Interviewer: The target is an MmcQ/YjbR family DNA-binding protein from Actinomycetes: MTTRDRLRAFALSLPEATEDFPWGESAIKVNGKVFVFLGPERASGPRRATVKLDESHGHALSIEGAEPTGYGLGSSGWVTLPLRAPGVALDLLRDWVEESYRIVAPNRLVAELDARSG

The starting minibinder is: SFFDLPDGDYDGVVLKRINGKLVLYDYIENKAVDLADYELIDGVTIDDAVNSPRFTDSNGDEIFLVRARKKQ

This is the structural model for those sequences.
């Protein structure tokens, strides 16, 4: 399985996460709102992910090839970054997907996520 | 990718839902603009945009992606 496949599976394991394909590209949402955008299954360039961050925002932007997300989303904490870059490990990407989920999801679902760990 | 906008073809605008109202927003100038002054490009309609998954801004307001250009 690719890093993209594993990250997608992790995102979809979060409470009430669902996938849509706007423009034929993978967007994973909770309560109708995107918390990770994975883009097209087949890409001519490097595979990327788009997440909304607060605590980890500066770290994510420090990654080679990372950038504030287009359409003006960058001013709202959205970062687009390559899945394969120095300092990018699957566990780190999972942490950032979860951070994005915690920012976007309603509090009742964040509480459900917290209950899973204990 | 839909995020890969060609240079010079699209203006820097998105749709926002603020207080239940749909507003065209210029994210370069950080101001609301008149939708009547813009044409949507690549066949994307307002209905298509608002029925797609939405992103969120710093206030949690909904952002819908469009490709648009100011009318001549």
């Amino acid at each position: 399985m690719t890093t993209r496949d594993r990250l997608r599976a992790f995102a979809l394991s979060l409470p009430e996460a669902t996938e849509d394909f706007p423009w034929g590209e993978s967007a994973i949402k909770v309560n109708g709102k995107v918390f990770v955008f994975l883009g097209p299954e087949r890409a001519s360039g490097p595979r990327r992910a788009t997440v909304k961050l607060d605590e980890s925002h500066g770290h994510a932007l420090s990654i080679e090839g990372a950038e504030p997300t287009g359409y003006g989303l960058g001013s709202s904490g959205w970062v687009t970054l390559p899945l394969r870059a120095p300092g990018v490990a699957l566990d780190l990407l999972r942490d950032w997907v979860e951070e994005s989920y915690r920012i976007v999801a309603p509090n009742r679902l964040v509480a459900e996520l917290d209950a899973r760990s204990g | 990718s839909f995020f890969d906008l060609p240079d010079g073809d699209y203006d820097g605008v998105v749709l926002k839902r603020i207080n239940g109202k749909l507003v065209l927003y210029d994210y370069i100038e950080n101001k609301a603009v008149d939708l009547a002054d813009y044409e949507l490009i690549d066949g994307v309609t307002i209905d298509d945009a608002v029925n797609s998954p939405r992103f969120t801004d710093s206030n949690g307001d909904e952002i819908f992606l469009v490709r648009a250009r100011k009318k001549q």

Designer: All structures and binding changes here are computed predictions, not experimental observations.

Interviewer: Take R54N+I63M. Binder strand residue R54 hydrogen-bonds with target G32 and V34 and rests against K33, while binder I63 touches target L73.

Designer: Predicted affinity falls, so the starting design remains the incumbent. M63 still reaches L73, but N54 loses the bonds to G32. Weaker strand pairing may be responsible, though neither swap is isolated.

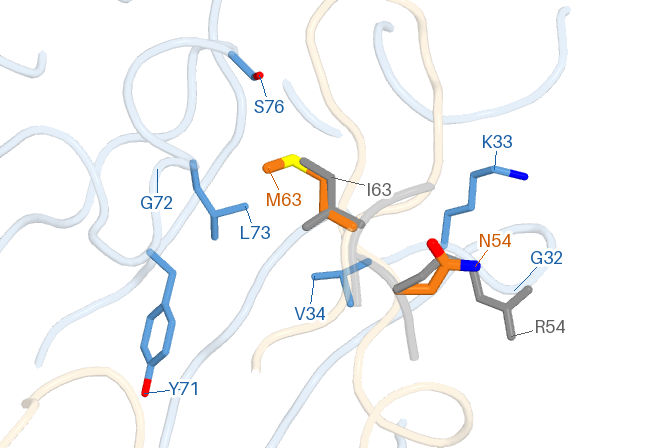
R54N+I63M near target G32, K33, V34 and L73, with old side chains gray, new ones orange and target residues blue. Dashes in these pictures mark polar contacts in a single prediction; the text goes by what most predictions agree on, which may be fewer bonds.

Interviewer: What about F2M+F55W? Loop residue F2 lies against target W23 and Y71, and strand residue F55 against target V34, F37, L73 and W78.

Designer: This candidate is predicted to improve binding and becomes the incumbent. M2 lies against W23, E25 and F37, while W55 keeps the old contacts and adds target T50. The larger ring may fill this hydrophobic patch better, but the gain belongs to the pair.

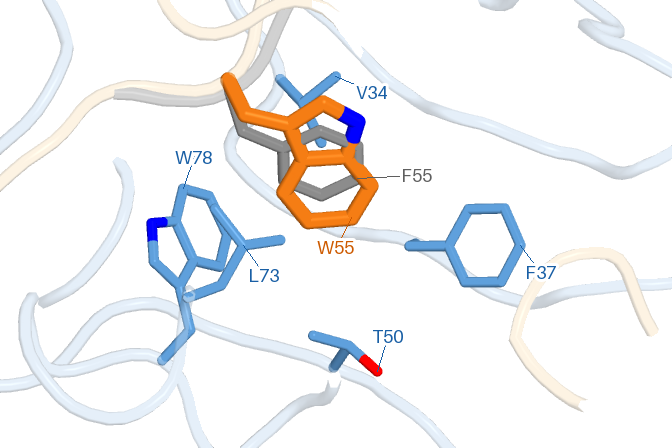
F55W among target V34, F37, T50, L73 and W78.

Interviewer: And F3L? That loop phenylalanine currently touches target F37, T69, G70, Y71 and L73.

Designer: Predicted affinity rises, and L3 is carried forward. It keeps F37 and Y71, gives up the others and reaches target T50. A smaller hydrophobic side chain may fit more comfortably on the surface it shares with binder W55.

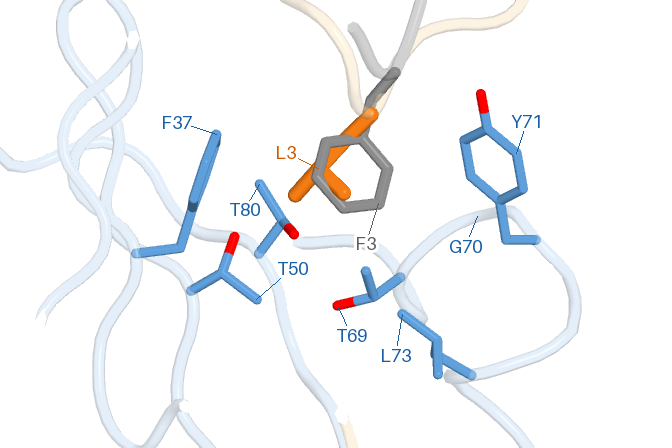
F3L with target F37, T50, T69, Y71 and L73.

Interviewer: D4, in the same loop, forms a salt bridge with target R48. What does D4G do?

Designer: It is predicted to impair binding severely. Glycine makes no lasting target contact. Losing the charge pair is the likely cost, and extra backbone flexibility could add to it.

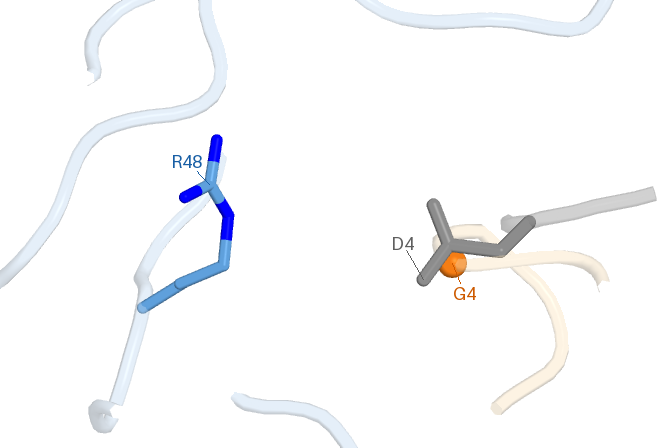
D4G beside target R48.

Interviewer: Consider N19D+V66P, both in loops. N19 has no stable target contact, and V66 only grazes target Y71.

Designer: Predicted affinity falls sharply, and the candidate cannot be placed reliably on the target. The old contacts don't explain this. Proline might distort the binder's backbone, but the added charge could also matter.

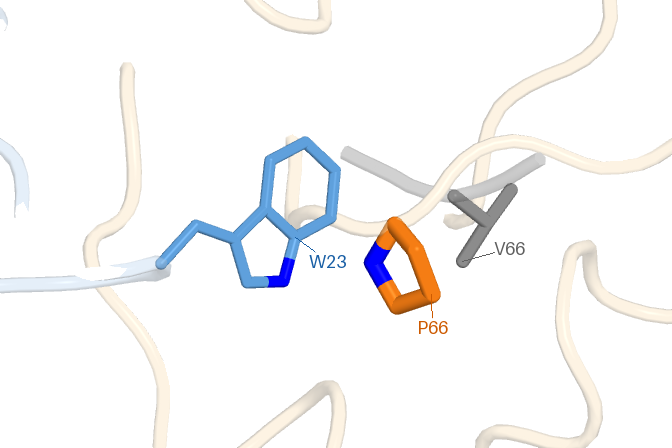
V66P overlaid on the incumbent's pose, near target W23.

Interviewer: How does D57E fare? Strand residue D57 hydrogen-bonds to target K52 through its backbone.

Designer: The swap is predicted to impair binding greatly, leaving the bound arrangement uncertain. A backbone bond doesn't explain why a longer side chain with the same charge should cost so much.

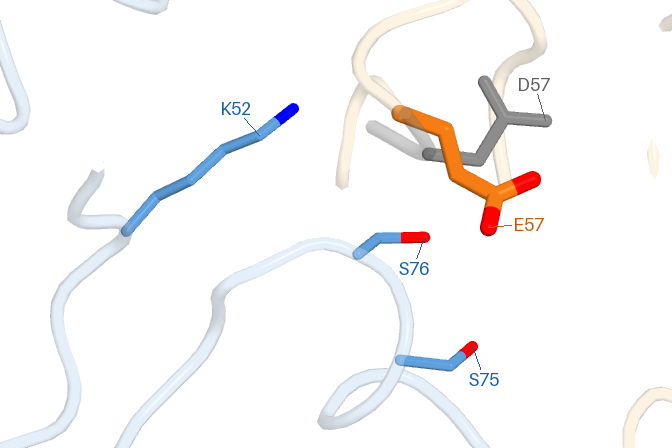
D57E overlaid on the incumbent's pose, near target K52, S75 and S76.

Interviewer: S1 hydrogen-bonds to target E25. What happens with S1R?

Designer: Predicted affinity falls steeply. Despite its positive charge, arginine merely brushes target E25 and G45, and the hydrogen bond disappears. A short polar group seems better placed to meet E25.

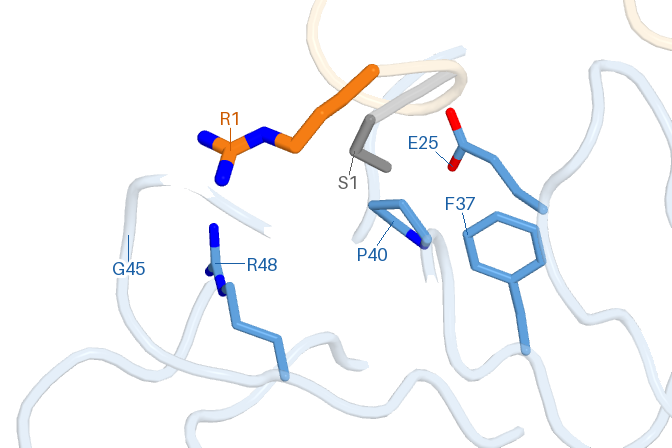
S1R near target E25, G45 and R48.

Interviewer: Now M2L+D57N. M2 touches target P22, W23, E25 and F37, and its backbone bonds to E25 and Y71. D57 has its backbone bond to target K52.

Designer: Together they are predicted to impair binding substantially. L2 loses the bond to Y71, N57 only skims K52 and S76, and binder S58 loses its bond to target S75. Both regions appear to loosen, so neither swap can be singled out.

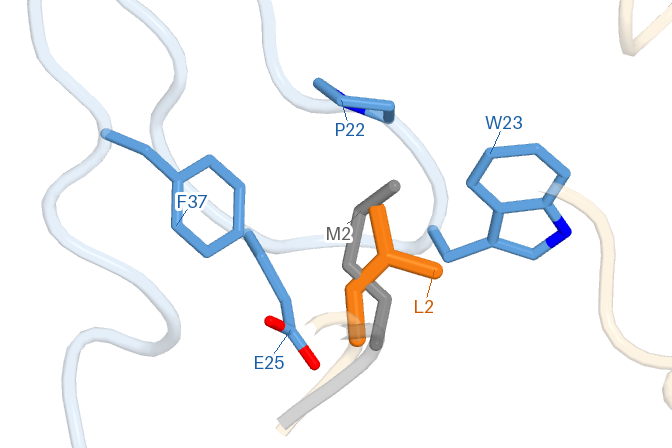
M2L with target P22, W23, E25 and F37.

Interviewer: What about P53F? This loop proline nestles against target D20, P22, A27 and K29.

Designer: Here predicted affinity falls. F53 keeps only P22 from that set and reaches target F37, while binder R54 loses its bonds to target N31 and G32. The ring may be too bulky for the proline's niche.

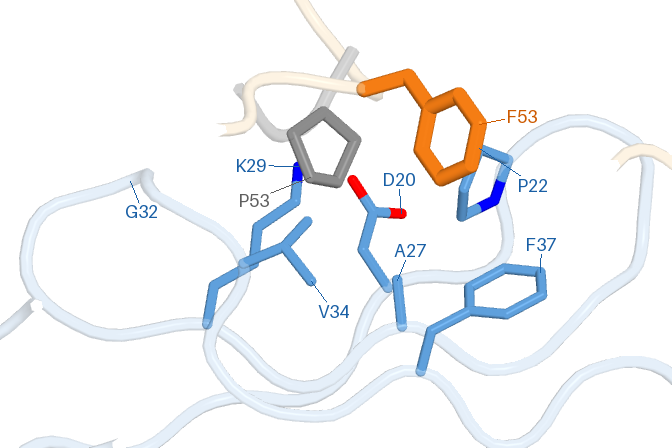
P53F with target D20, P22, A27, K29 and F37.

Interviewer: M2F restores the original residue. The methionine lies against target P22, W23, E25 and F37.

Designer: The reversal is predicted to improve binding, giving a new incumbent. F2 sits against W23 and Y71 and keeps the backbone bonds, and binder L65 regains target W23. An aromatic ring probably suits these aromatic neighbors. It also hints that W55 drove the earlier paired gain.

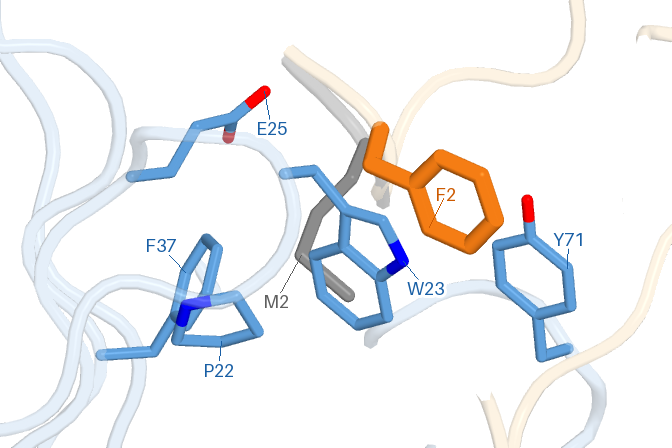
M2F with target P22, W23, E25, F37 and Y71.

Interviewer: Take L5F+P53T. Loop residue L5 touches target Y71, and P53 now contacts target D20, P22 and K29.

Designer: The result is a large fall in predicted affinity. F5 still meets Y71, while T53 trades D20 and K29 for target W23 and V34. Binder R54 again loses its N31 and G32 bonds, but either swap could be responsible for the fall.

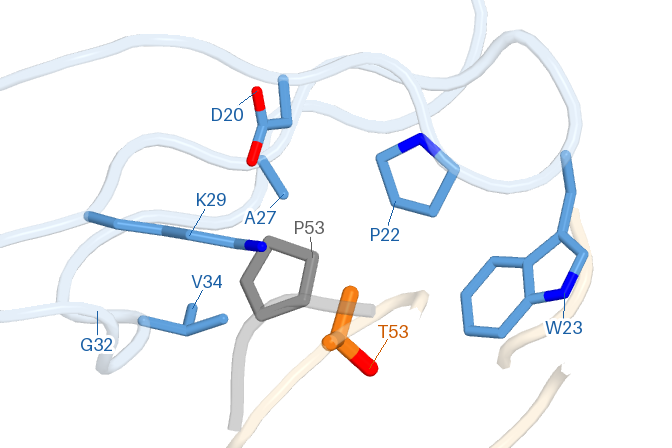
P53T with target D20, P22, W23, K29 and V34.

Interviewer: And P53A alone, replacing the same proline against target D20, P22 and K29?

Designer: Predicted affinity is essentially unchanged, so the incumbent stays. A53 touches target P22 and W23. Binder R54 loses the same bonds here too, so that loss alone cannot explain the other swaps at 53. Small size may be what matters.

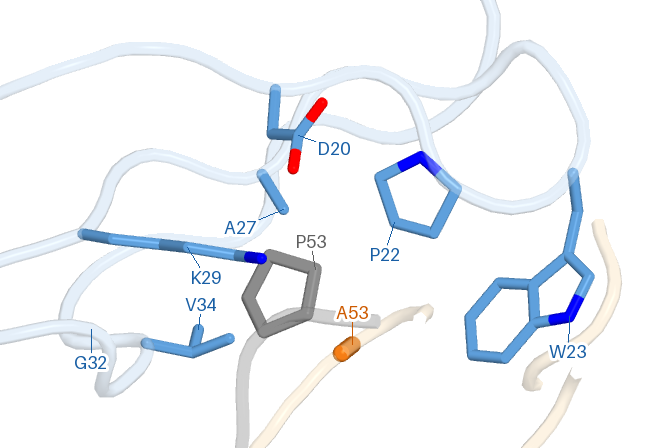
P53A with target D20, P22, W23 and K29.

Interviewer: Consider D4T+R54L. D4 pairs with target R48, and R54 hydrogen-bonds to the backbone of target N31, G32 and V34.

Designer: This candidate is predicted to impair binding heavily. L54 keeps the strand pairing but loses N31, and T4 has no persistent target contact. As with D4G, the missing salt bridge is a plausible cause, though L54 may contribute.

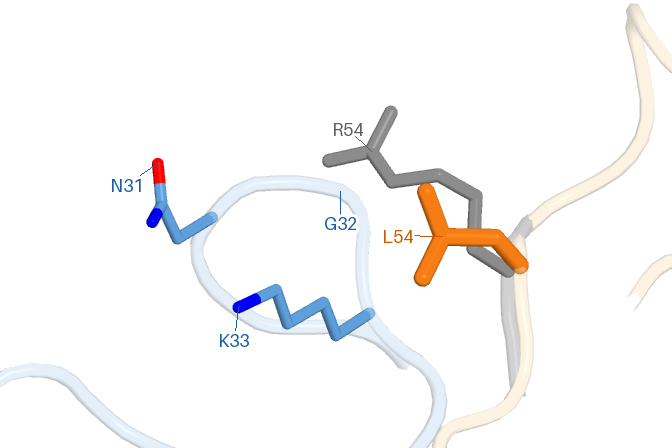
R54L beside target N31, G32 and K33.

Interviewer: What does F2W do? F2 rests against target W23 and Y71.

Designer: Predicted affinity holds about level, and F2 stays. Tryptophan keeps W23 and the backbone bonds but no longer rests against Y71. Either ring seems acceptable, with no benefit from extra size.

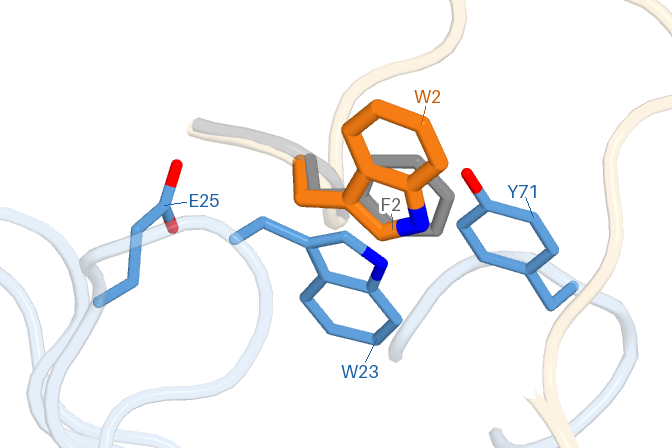
F2W with target W23, E25 and Y71.

Interviewer: How about P53K, at the proline touching target D20, P22 and K29?

Designer: Predicted affinity falls dramatically, and no dependable binding geometry emerges. A long, charged side chain may be hard to accommodate near K29, consistent with a preference for compact residues.

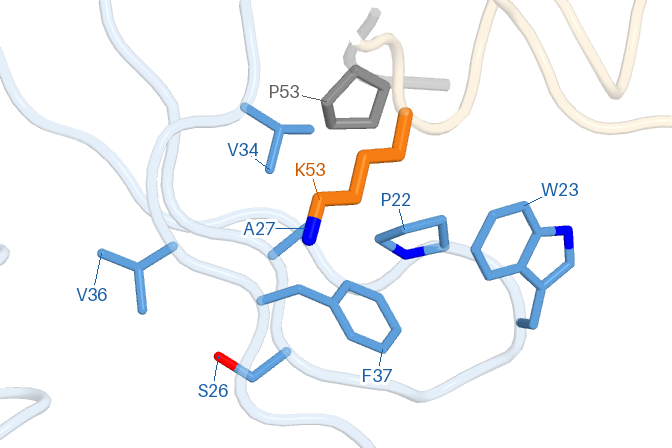
P53K overlaid on the incumbent's pose, near target P22, W23, A27 and V34.

Interviewer: And S1Y+L3Y? S1 bonds to target E25, and L3 touches target F37, T50 and Y71.

Designer: The pair is predicted to impair binding markedly. Y1 leaves E25 for target P40 and R42, Y3 shifts toward target P22, W23 and E25, and binder F2 stops resting against Y71. The bulky rings appear to rearrange this loop, though their effects can't be separated.

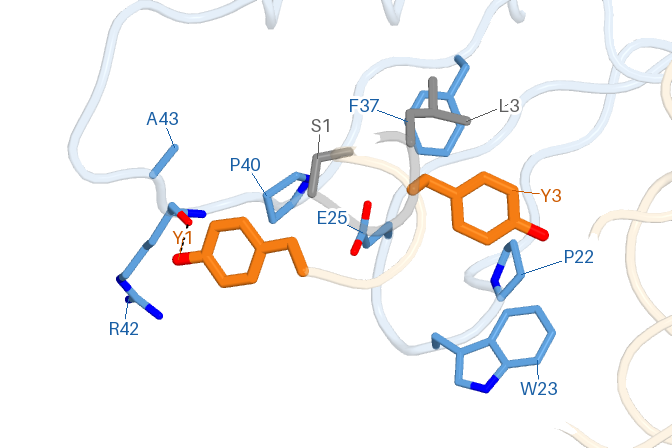
S1Y+L3Y with target P22, W23, E25, F37, P40 and R42.

Interviewer: Which design comes out best overall?

Designer: The starting design with F3L+F55W, which has a confidently modelled interface and much higher predicted affinity than the start: SFLDLPDGDYDGVVLKRINGKLVLYDYIENKAVDLADYELIDGVTIDDAVNSPRWTDSNGDEIFLVRARKKQ

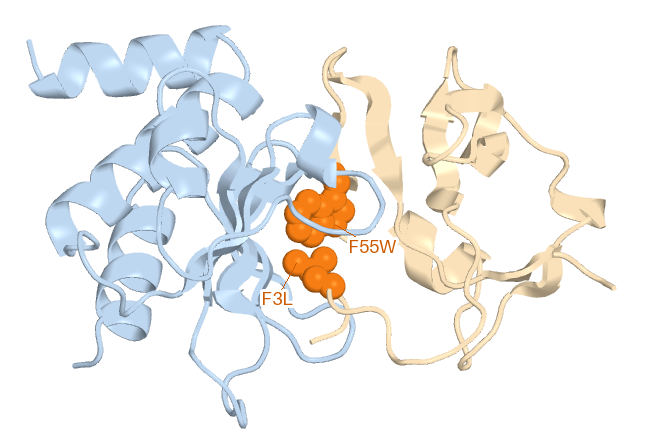
The final complex, with the target pale blue, the binder pale orange and the changed side chains as orange spheres.

Interviewer: What does this target want from a binder?

Designer: The predictions favor hydrophobic coverage held in place by polar contacts. At binder position 2, they favor an aromatic ring against target W23. At 3 they favor leucine, and at 55 probably tryptophan, together covering target F37 and T50. Binder L5, I63 and L65 extend that coverage over target Y71 and L73.

Around this core, they favor serine at 1 for target E25, aspartate at 4 for target R48, and a strand with R54 and D57 whose backbone bonds to target G32, V34 and K52. Position 53 is best kept compact, as proline or alanine. They argue against bulky residues at 1 or 53, removing the charge at 4, and lengthening the aspartate at 57.